# Editing a nanobody against an SHSP domain

Our target is an SHSP domain-containing protein from Hadarchaeum.

Target sequence: MVKLPMVAPEICAHYHSGQRYEIHVKLPMVKKENIELSFSKKGFCIKAPRDDVVFATCYKLELPVDTNRIKTKYYDVEGLLEIIAPLLKPVKTKRIPIE

Starting nanobody, numbered sequentially along the chain: QVQLQESGGGLVQAGGSLRLSCAASGRISDDYLRAWFRQTPGKEREFVAAIYLDFDFPLYADSVKGRLTISRGNAKNTVSLQMNVLKPDDTAVYYCAALKDLQISDYDYWGQGTQVTVSS

The predicted pose of the binder on its target:
Amino acid sequence: MVKLPMVAPEICAHYHSGQRYEIHVKLPMVKKENIELSFSKKGFCIKAPRDDVVFATCYKLELPVDTNRIKTKYYDVEGLLEIIAPLLKPVKTKRIPIE
Amino acid sequence: QVQLQESGGGLVQAGGSLRLSCAASGRISDDYLRAWFRQTPGKEREFVAAIYLDFDFPLYADSVKGRLTISRGNAKNTVSLQMNVLKPDDTAVYYCAALKDLQISDYDYWGQGTQVTVSS
């Protein structure tokens, strides 16, 4: 059995002010059924085997997320995994008067 | 400079168990993954398992899933690898590491390795 080299995928995480993370993981030519994604409140680990390499990494988030409301979508042509992770405690803002 | 030291290796019969431990000589940022790799002579190092110590979420290689368990050790700054139902194919030098991500770099911390030998 040939053991495949492990490669960290490219990850872009965008924090949407007080609401959620939008995370994009590039997994070119990976089949959707081969993606293993596991989340905790503090971050996630991903493993996604392809014919020639295994994409694998863990990513730590600065703010805790609500793991019960995480949504994902995989765009197989682009090889892009989109993850929407709402904050566990959304930040609320108030207008502060100037005195 | 932080140093990692493995312990708990040895000789064991197939089907047996061993528990490896890895201690760090100083502080390692919570941003580092703590990991185990293994290497047989003539082959490249193979990923075994990784965990962030500040949240309990391990990642395993498929070849070891269900048999090997990475966890926090009992002592501060310690990571453990519980190895059950050992097979001769598990014979290797086991290295602990502290990595920023799973892609190996020159700036990662590595232990010197501990030999695990599984006899048939």

Every structure and binding effect here is a computed estimate that would still need confirming by experiment.

## 1. F55V and L59K

We begin in the binder's CDR2, shrinking Phe55 to valine and giving Leu59 a positive charge. Our first reference, the starting nanobody, has no reliable placement on the target, so neither has known contacts.

What is modeled here appears to impair binding. The variant finds no clear position either, leaving no contacts to explain why.

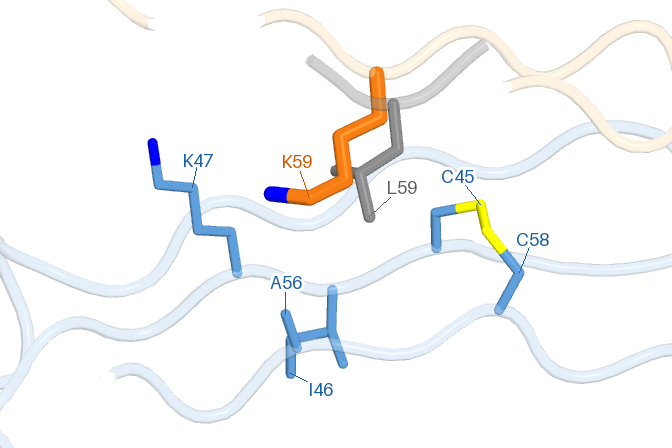
L59K near target Cys45, Lys47 and Cys58, with the old side chain gray, the new one orange and target residues blue. Only one of the repeated predictions is pictured each time, with dashes for its possible hydrogen bonds; only those that persist from model to model count as bonds in the text.

## 2. F57N and L102D

Next, Phe57 in CDR2 becomes asparagine and Leu102 in CDR3 becomes aspartate. Neither has an established partner.

I'd call this pair a predicted loser for binding. The complex stays undefined. Giving up hydrophobic surface may hurt, but we cannot separate the edits.

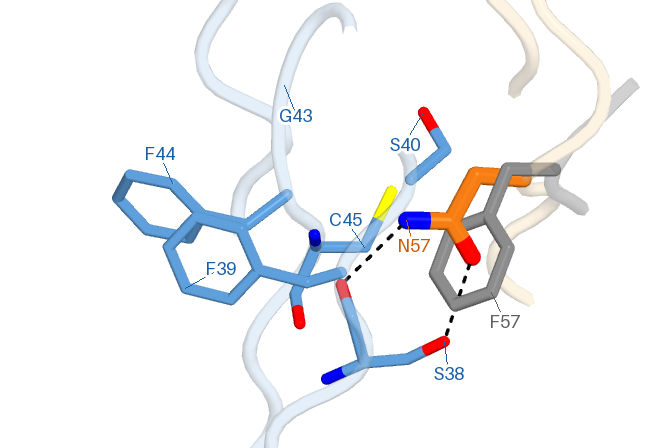
F57N near target Ser38, Phe39, Ser40 and Cys45.

## 3. F55N, F57H and L102E

Now binder Phe55, Phe57 and Leu102, all still without defined contacts, turn polar or charged together.

With these edits in place, the target is predicted to be engaged worse than by the reference. Again no dependable arrangement emerges. Polar groups are costly to bury without partners, which may be the trouble.

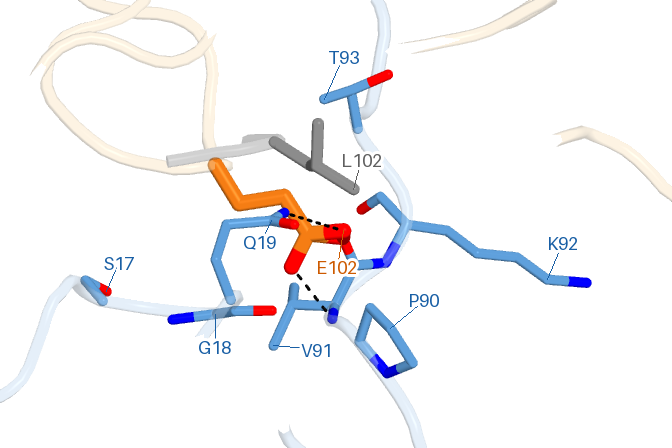
L102E near target Gln19, Pro90 and Lys92, with the old binder laid onto the new pose.

## 4. D101P

Here we replace Asp101 in CDR3, whose partners are unknown, with proline.

The variant's modeled grip is looser than before, and its position remains uncertain. Proline removes a charge and restricts the backbone, and either could matter.

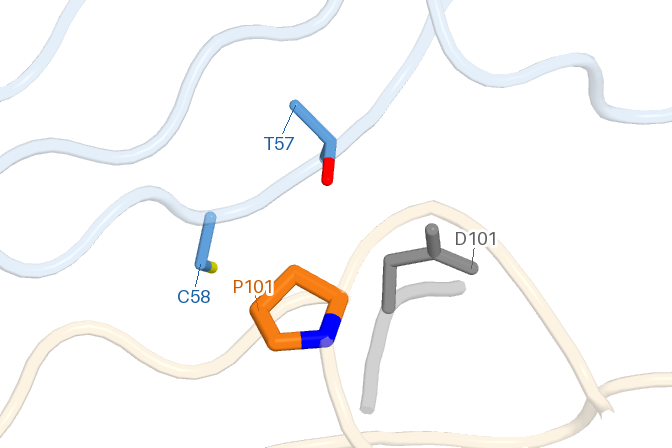
D101P near target Thr57 and Cys58.

## 5. Q103N and I104P

Staying in CDR3, we shorten Gln103 to asparagine and turn Ile104 into proline. We have no contacts for either.

This pair appears in the model to enhance binding, and it becomes our reference. We now have a credible complex. Binder Asn103 rests against target Ala8, in a strand, and hydrogen-bonds to its backbone. Pro104 makes no lasting contact. Perhaps the shorter amide fits the strand while proline steadies the loop, but the credit belongs to the pair.

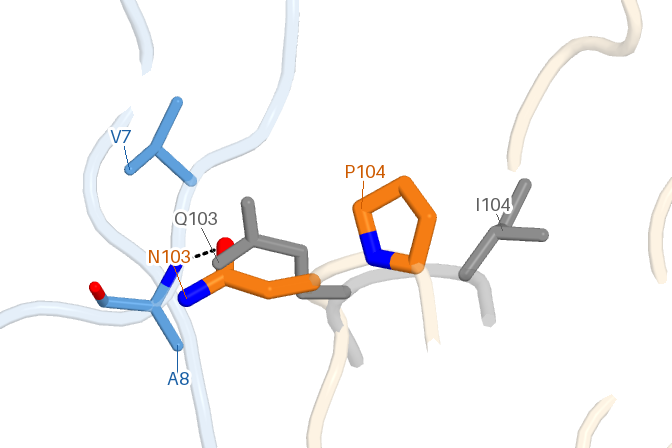
Q103N and I104P near target Val7 and Ala8.

## 6. Y52F and L59I

Back in CDR2, Tyr52 loses its hydroxyl and Leu59 becomes isoleucine. The tyrosine lies along target Cys58, Tyr59 and Lys60, hydrogen-bonding to the Cys58 backbone. The leucine touches target Lys47, Ala56 and Thr57.

I'd call this a loser for predicted binding. The defined complex disappears. Either the missing hydroxyl or isoleucine's branching close to the backbone could be responsible.

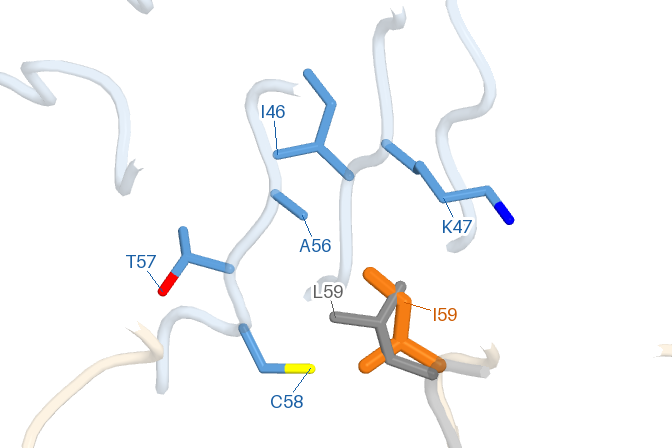
L59I near target Lys47, Ala56 and Thr57.

## 7. Y52F

Now take Y52F alone, again removing the hydroxyl from the binder residue that hydrogen-bonds to target Cys58.

With it in place, the target is predicted to be engaged about as well as by the reference, which we keep. Phe52 loses the bond but still meets target Cys58 and Lys60. So that bond looks dispensable, and suspicion in the previous design shifts to L59I, alone or in combination.

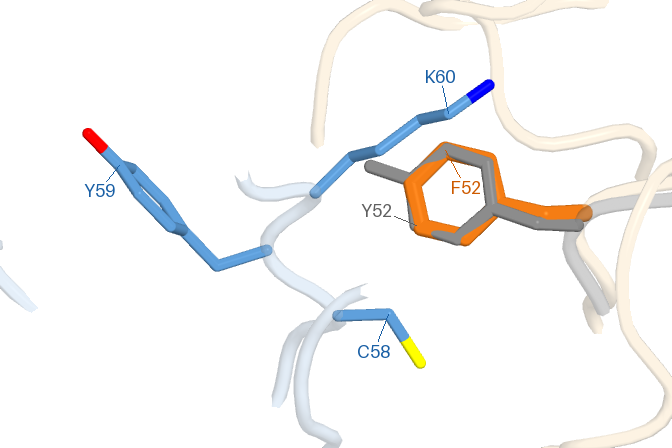
Y52F near target Cys58, Tyr59 and Lys60.

## 8. F57G and L102I

Binder Phe57, which covers target Ser38, Phe39 and Ser40, becomes glycine. Binder Leu102, which touches target Ala56, becomes isoleucine.

The computed grip is looser than before, and the binder no longer settles in one place. Deleting a whole ring plausibly leaves a gap, though the reshaped side chain at 102 may contribute.

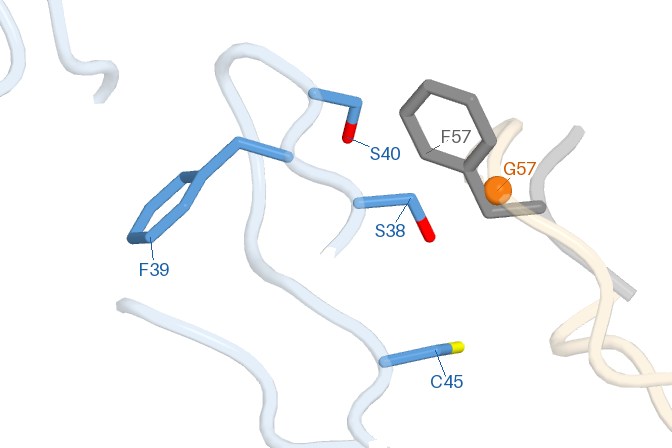
F57G near target Ser38, Phe39, Ser40 and Cys45.

## 9. F57W and N103Q

This time binder Phe57, over target Ser38 to Ser40, grows to tryptophan. Binder Asn103, bonded to the target's Ala8 backbone, returns to glutamine.

What is modeled here appears to impair binding, and the placement becomes unreliable. The longer amide might overshoot its backbone partner, but with two edits we cannot judge either separately.

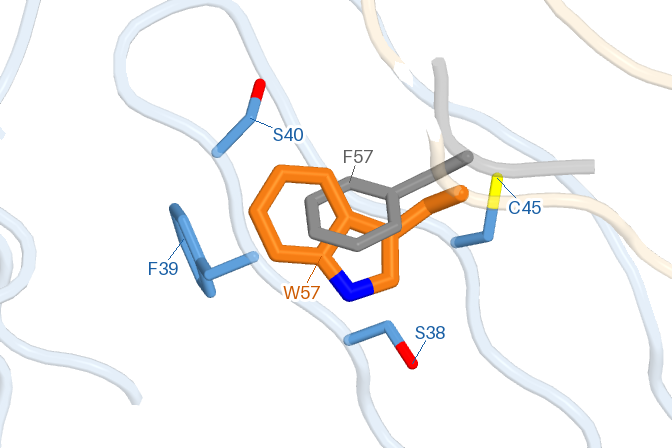
F57W near target Ser38, Phe39, Ser40 and Cys45.

## 10. Y52V

What if binder Tyr52, lying along target Cys58 to Lys60, shrinks to valine?

I'd call Y52V about neutral for predicted binding, so the reference stays. Val52 only grazes target Cys58, while binder Asp30 picks up target Lys60 and binder Leu102 reaches target Met6. Those contacts may compensate, and the ring at 52 seems optional.

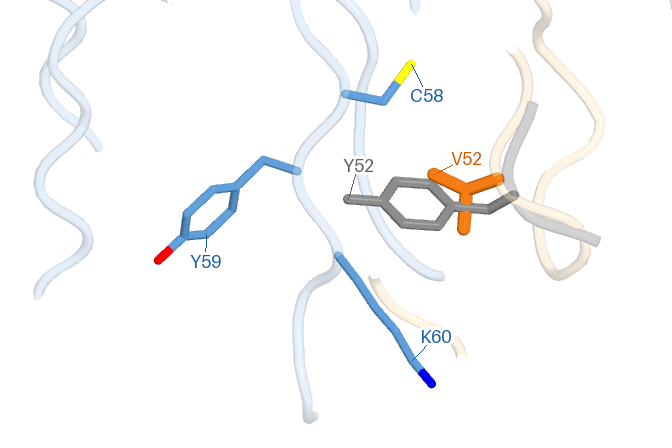
Y52V near target Cys58, Tyr59 and Lys60.

## 11. F55Y and D101W

Binder Phe55, against target Lys42 and Gly43, gains a hydroxyl. Binder Asp101, against target Ala8, becomes tryptophan.

With both in place, the target is predicted to be engaged worse than by the reference. No trustworthy complex remains. Both edits add bulk at existing contacts, so crowding is one possible cause.

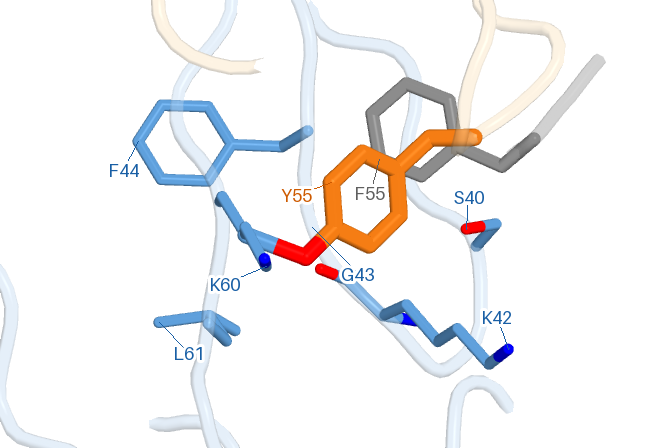
F55Y near target Lys42, Gly43 and Phe44.

## 12. L33F, L99M and L102F

Now we edit three leucines. Leu33 in CDR1 touches target Cys58, and Leu102 in CDR3 touches target Ala56. Both become phenylalanine. Leu99, also in CDR3 but without a persistent contact, becomes methionine.

This variant's predicted grip is tighter than before, and it becomes the reference. Binder Phe33 spans target Thr57 and Cys58, Phe102 bridges target Met6 and Ala56, and Met99 stays out of the interface.

CDR2 adjusts too. Its Asp54 now leans on target Lys60, and its Phe55 reaches target Cys45. Meanwhile binder Tyr52 loses its hydrogen bond, Phe57 leaves target Phe39, and Leu59 leaves target Ala56. The broader rings probably cover these strands more fully, though no edit is isolated.

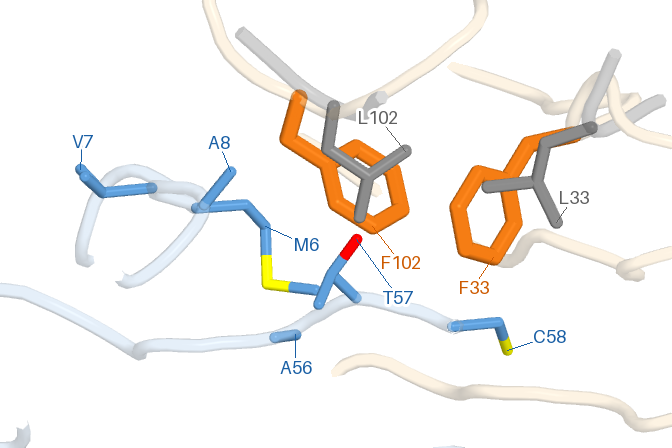
L102F and L33F near target Met6, Ala56, Thr57 and Cys58.

## 13. F33L, F57L and L59R

Binder Phe33, on target Thr57 and Cys58, and Phe57, on target Ser38 and Cys45, both become leucine. Binder Leu59, against target Lys47, becomes arginine.

These edits appear in the model to impair binding severely, and the complex loses definition. Two rings are gone and a positive charge is introduced beside a lysine. Any of these could contribute.

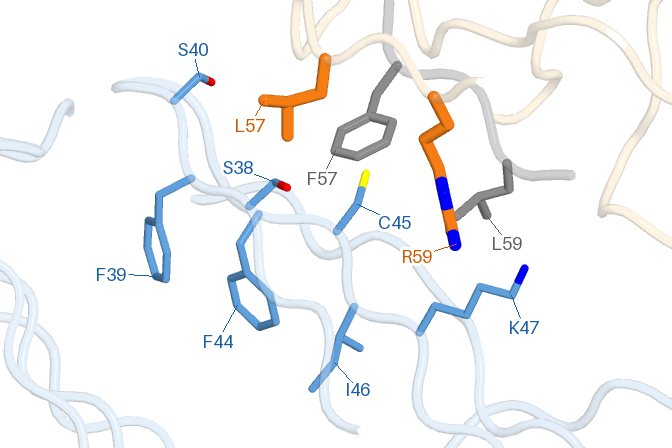
F57L and L59R near target Ser38, Cys45 and Lys47.

## 14. Y52F and D54Q

Binder Tyr52, touching target Cys58, again becomes phenylalanine. Binder Asp54, which forms salt bridges with target Lys42 and Lys60, becomes neutral glutamine.

I'd call this pair roughly neutral for predicted binding, and we keep the reference. Phe52 retains its contact, while Gln54 merely brushes the lysines. The salt bridges may be worth little, as often happens when water competes for the charges.

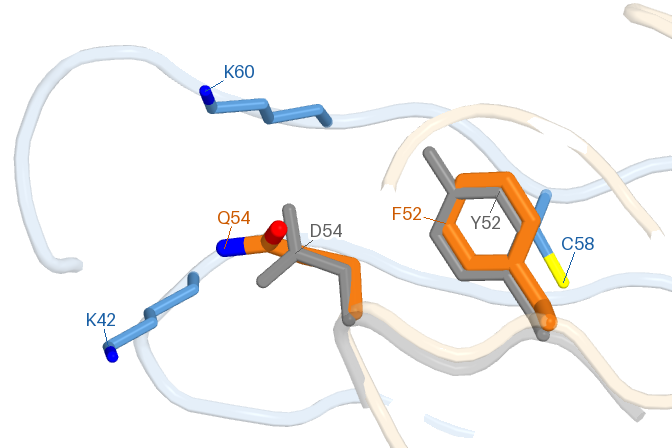
D54Q and Y52F near target Lys42, Cys58 and Lys60.

## 15. F33M and Y52M

Next, methionine replaces both binder Phe33, on target Thr57 and Cys58, and binder Tyr52, on target Cys58.

With these in place, the target is predicted to be engaged about as well as by the reference, which stands. Met52 holds its contact, but Met33 has no stable one. Binder Asp30 and Asp31 move against target Lys60, with Asp30 forming a salt bridge. Binder Asp54 stops leaning on that lysine, and Asn103 lets go of target Ala8. The gains may simply offset the losses.

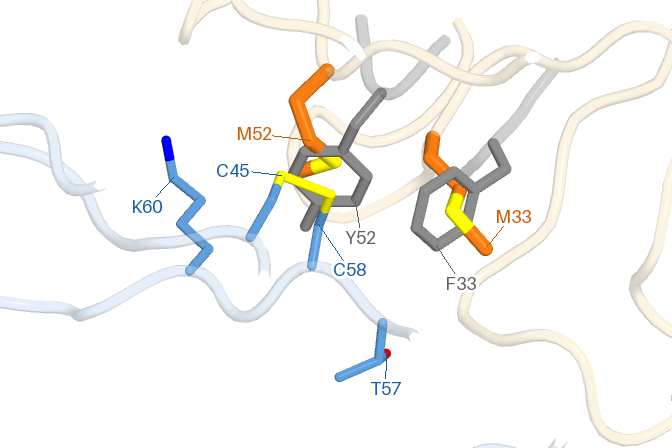
Y52M and F33M near target Thr57, Cys58 and Lys60.

## 16. F33Y, F55L and F102Y

Binder Phe33, on target Thr57 and Cys58, and Phe102, on target Met6 and Ala56, each gain a hydroxyl. Binder Phe55 becomes leucine. Its ring covers target Lys42 through Cys45, along with Cys58 and Tyr59.

The modeled grip is far looser than before, with no dependable placement. Leucine may underfill that broad site, or the hydroxyls may be buried without partners. This design cannot tell us which.

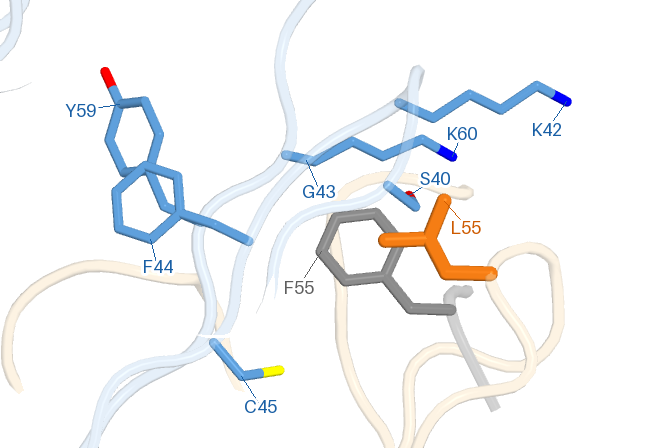
F55L near target Lys42, Gly43, Phe44, Cys45 and Tyr59.

## 17. N103Y

Here binder Asn103, which touches target Ala8 and hydrogen-bonds to its backbone, becomes tyrosine.

This single edit appears in the model to impair binding sharply, and the binder loses its defined position. Since design 15 gave up the same bond without a net penalty, I suspect the ring's bulk matters more than the missing bond.

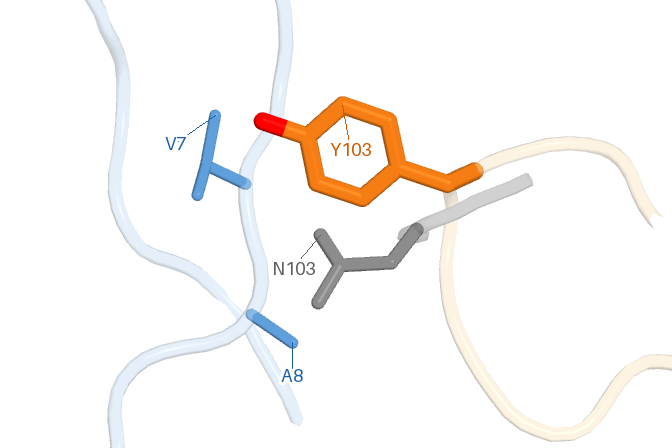
N103Y near target Val7 and Ala8.

## 18. F57W

Now we try F57W alone on the current reference, where binder Phe57 touches target Ser38 and Cys45.

I'd call F57W a big winner for predicted binding, and we carry it forward. Trp57 leaves target Ser38 and lies across Cys45, Ile46, Lys47 and Cys58, while binder Leu59 gains target Met6. Target Lys47 loses a hydrogen bond from the backbone of binder Tyr60 and a salt bridge with binder Asp62.

The larger ring spans two strands, which probably outweighs those losses. Recall that design 9 contained this same edit. Its setback may therefore reflect N103Q, or the different residues then at 33, 99 and 102.

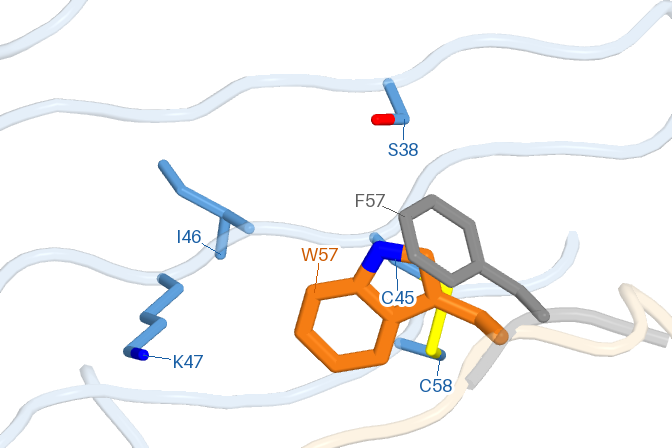
F57W near target Cys45, Ile46, Lys47 and Cys58.

## What this target wants

Design 18 is the best overall, with a well-defined modeled interface and far better predicted binding than the start. It carries L33F, F57W, L99M, L102F, Q103N and I104P.

Final sequence: QVQLQESGGGLVQAGGSLRLSCAASGRISDDYFRAWFRQTPGKEREFVAAIYLDFDWPLYADSVKGRLTISRGNAKNTVSLQMNVLKPDDTAVYYCAAMKDFNPSDYDYWGQGTQVTVSS

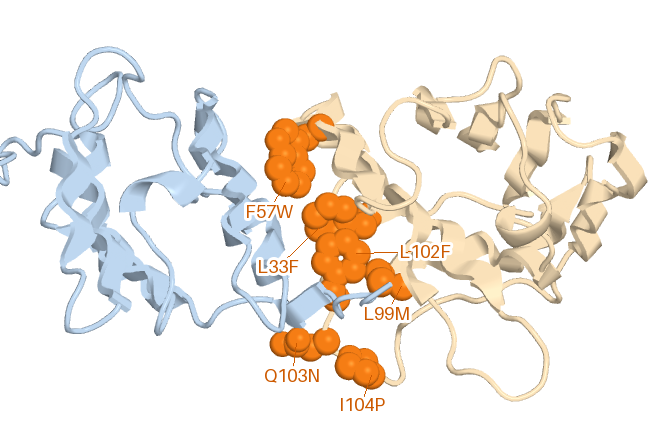
The whole final complex, with the target pale blue, the binder pale orange and side chains that differ from the start as orange spheres.

The predictions favor broad hydrophobic side chains laid across the target's strands. The clearest case is tryptophan at binder position 57, over target Cys45 to Lys47 and Cys58. Around it, they favor phenylalanine at 55, over target Lys42 to Cys45, phenylalanine at 102, over target Met6, Val7 and Ala56, and leucine at 59, against target Met6 and Lys47. Evidence for those three comes only from combined edits.

Beside target Ala8, the predictions favor compact polar residues, binder Asp101 and Asn103, with Pro104 following. Binder position 52 is permissive, accepting phenylalanine, valine or methionine. Phe33 and the charge on Asp54 also look replaceable in the combinations tried. The framework contributes too, with Phe47 on target Met6 and Glu46 forming a salt bridge with target Lys3, though neither was varied.

Above all, the predictions argue against a bulky ring at binder position 103. Proline at 101 also fared poorly on the starting design, as did combinations that put smaller or more polar residues at 55 and 57, or positive charge at 59, beside target Lys47. Here, fuller coverage of the strands seems to count for more than any one hydrogen bond or salt bridge.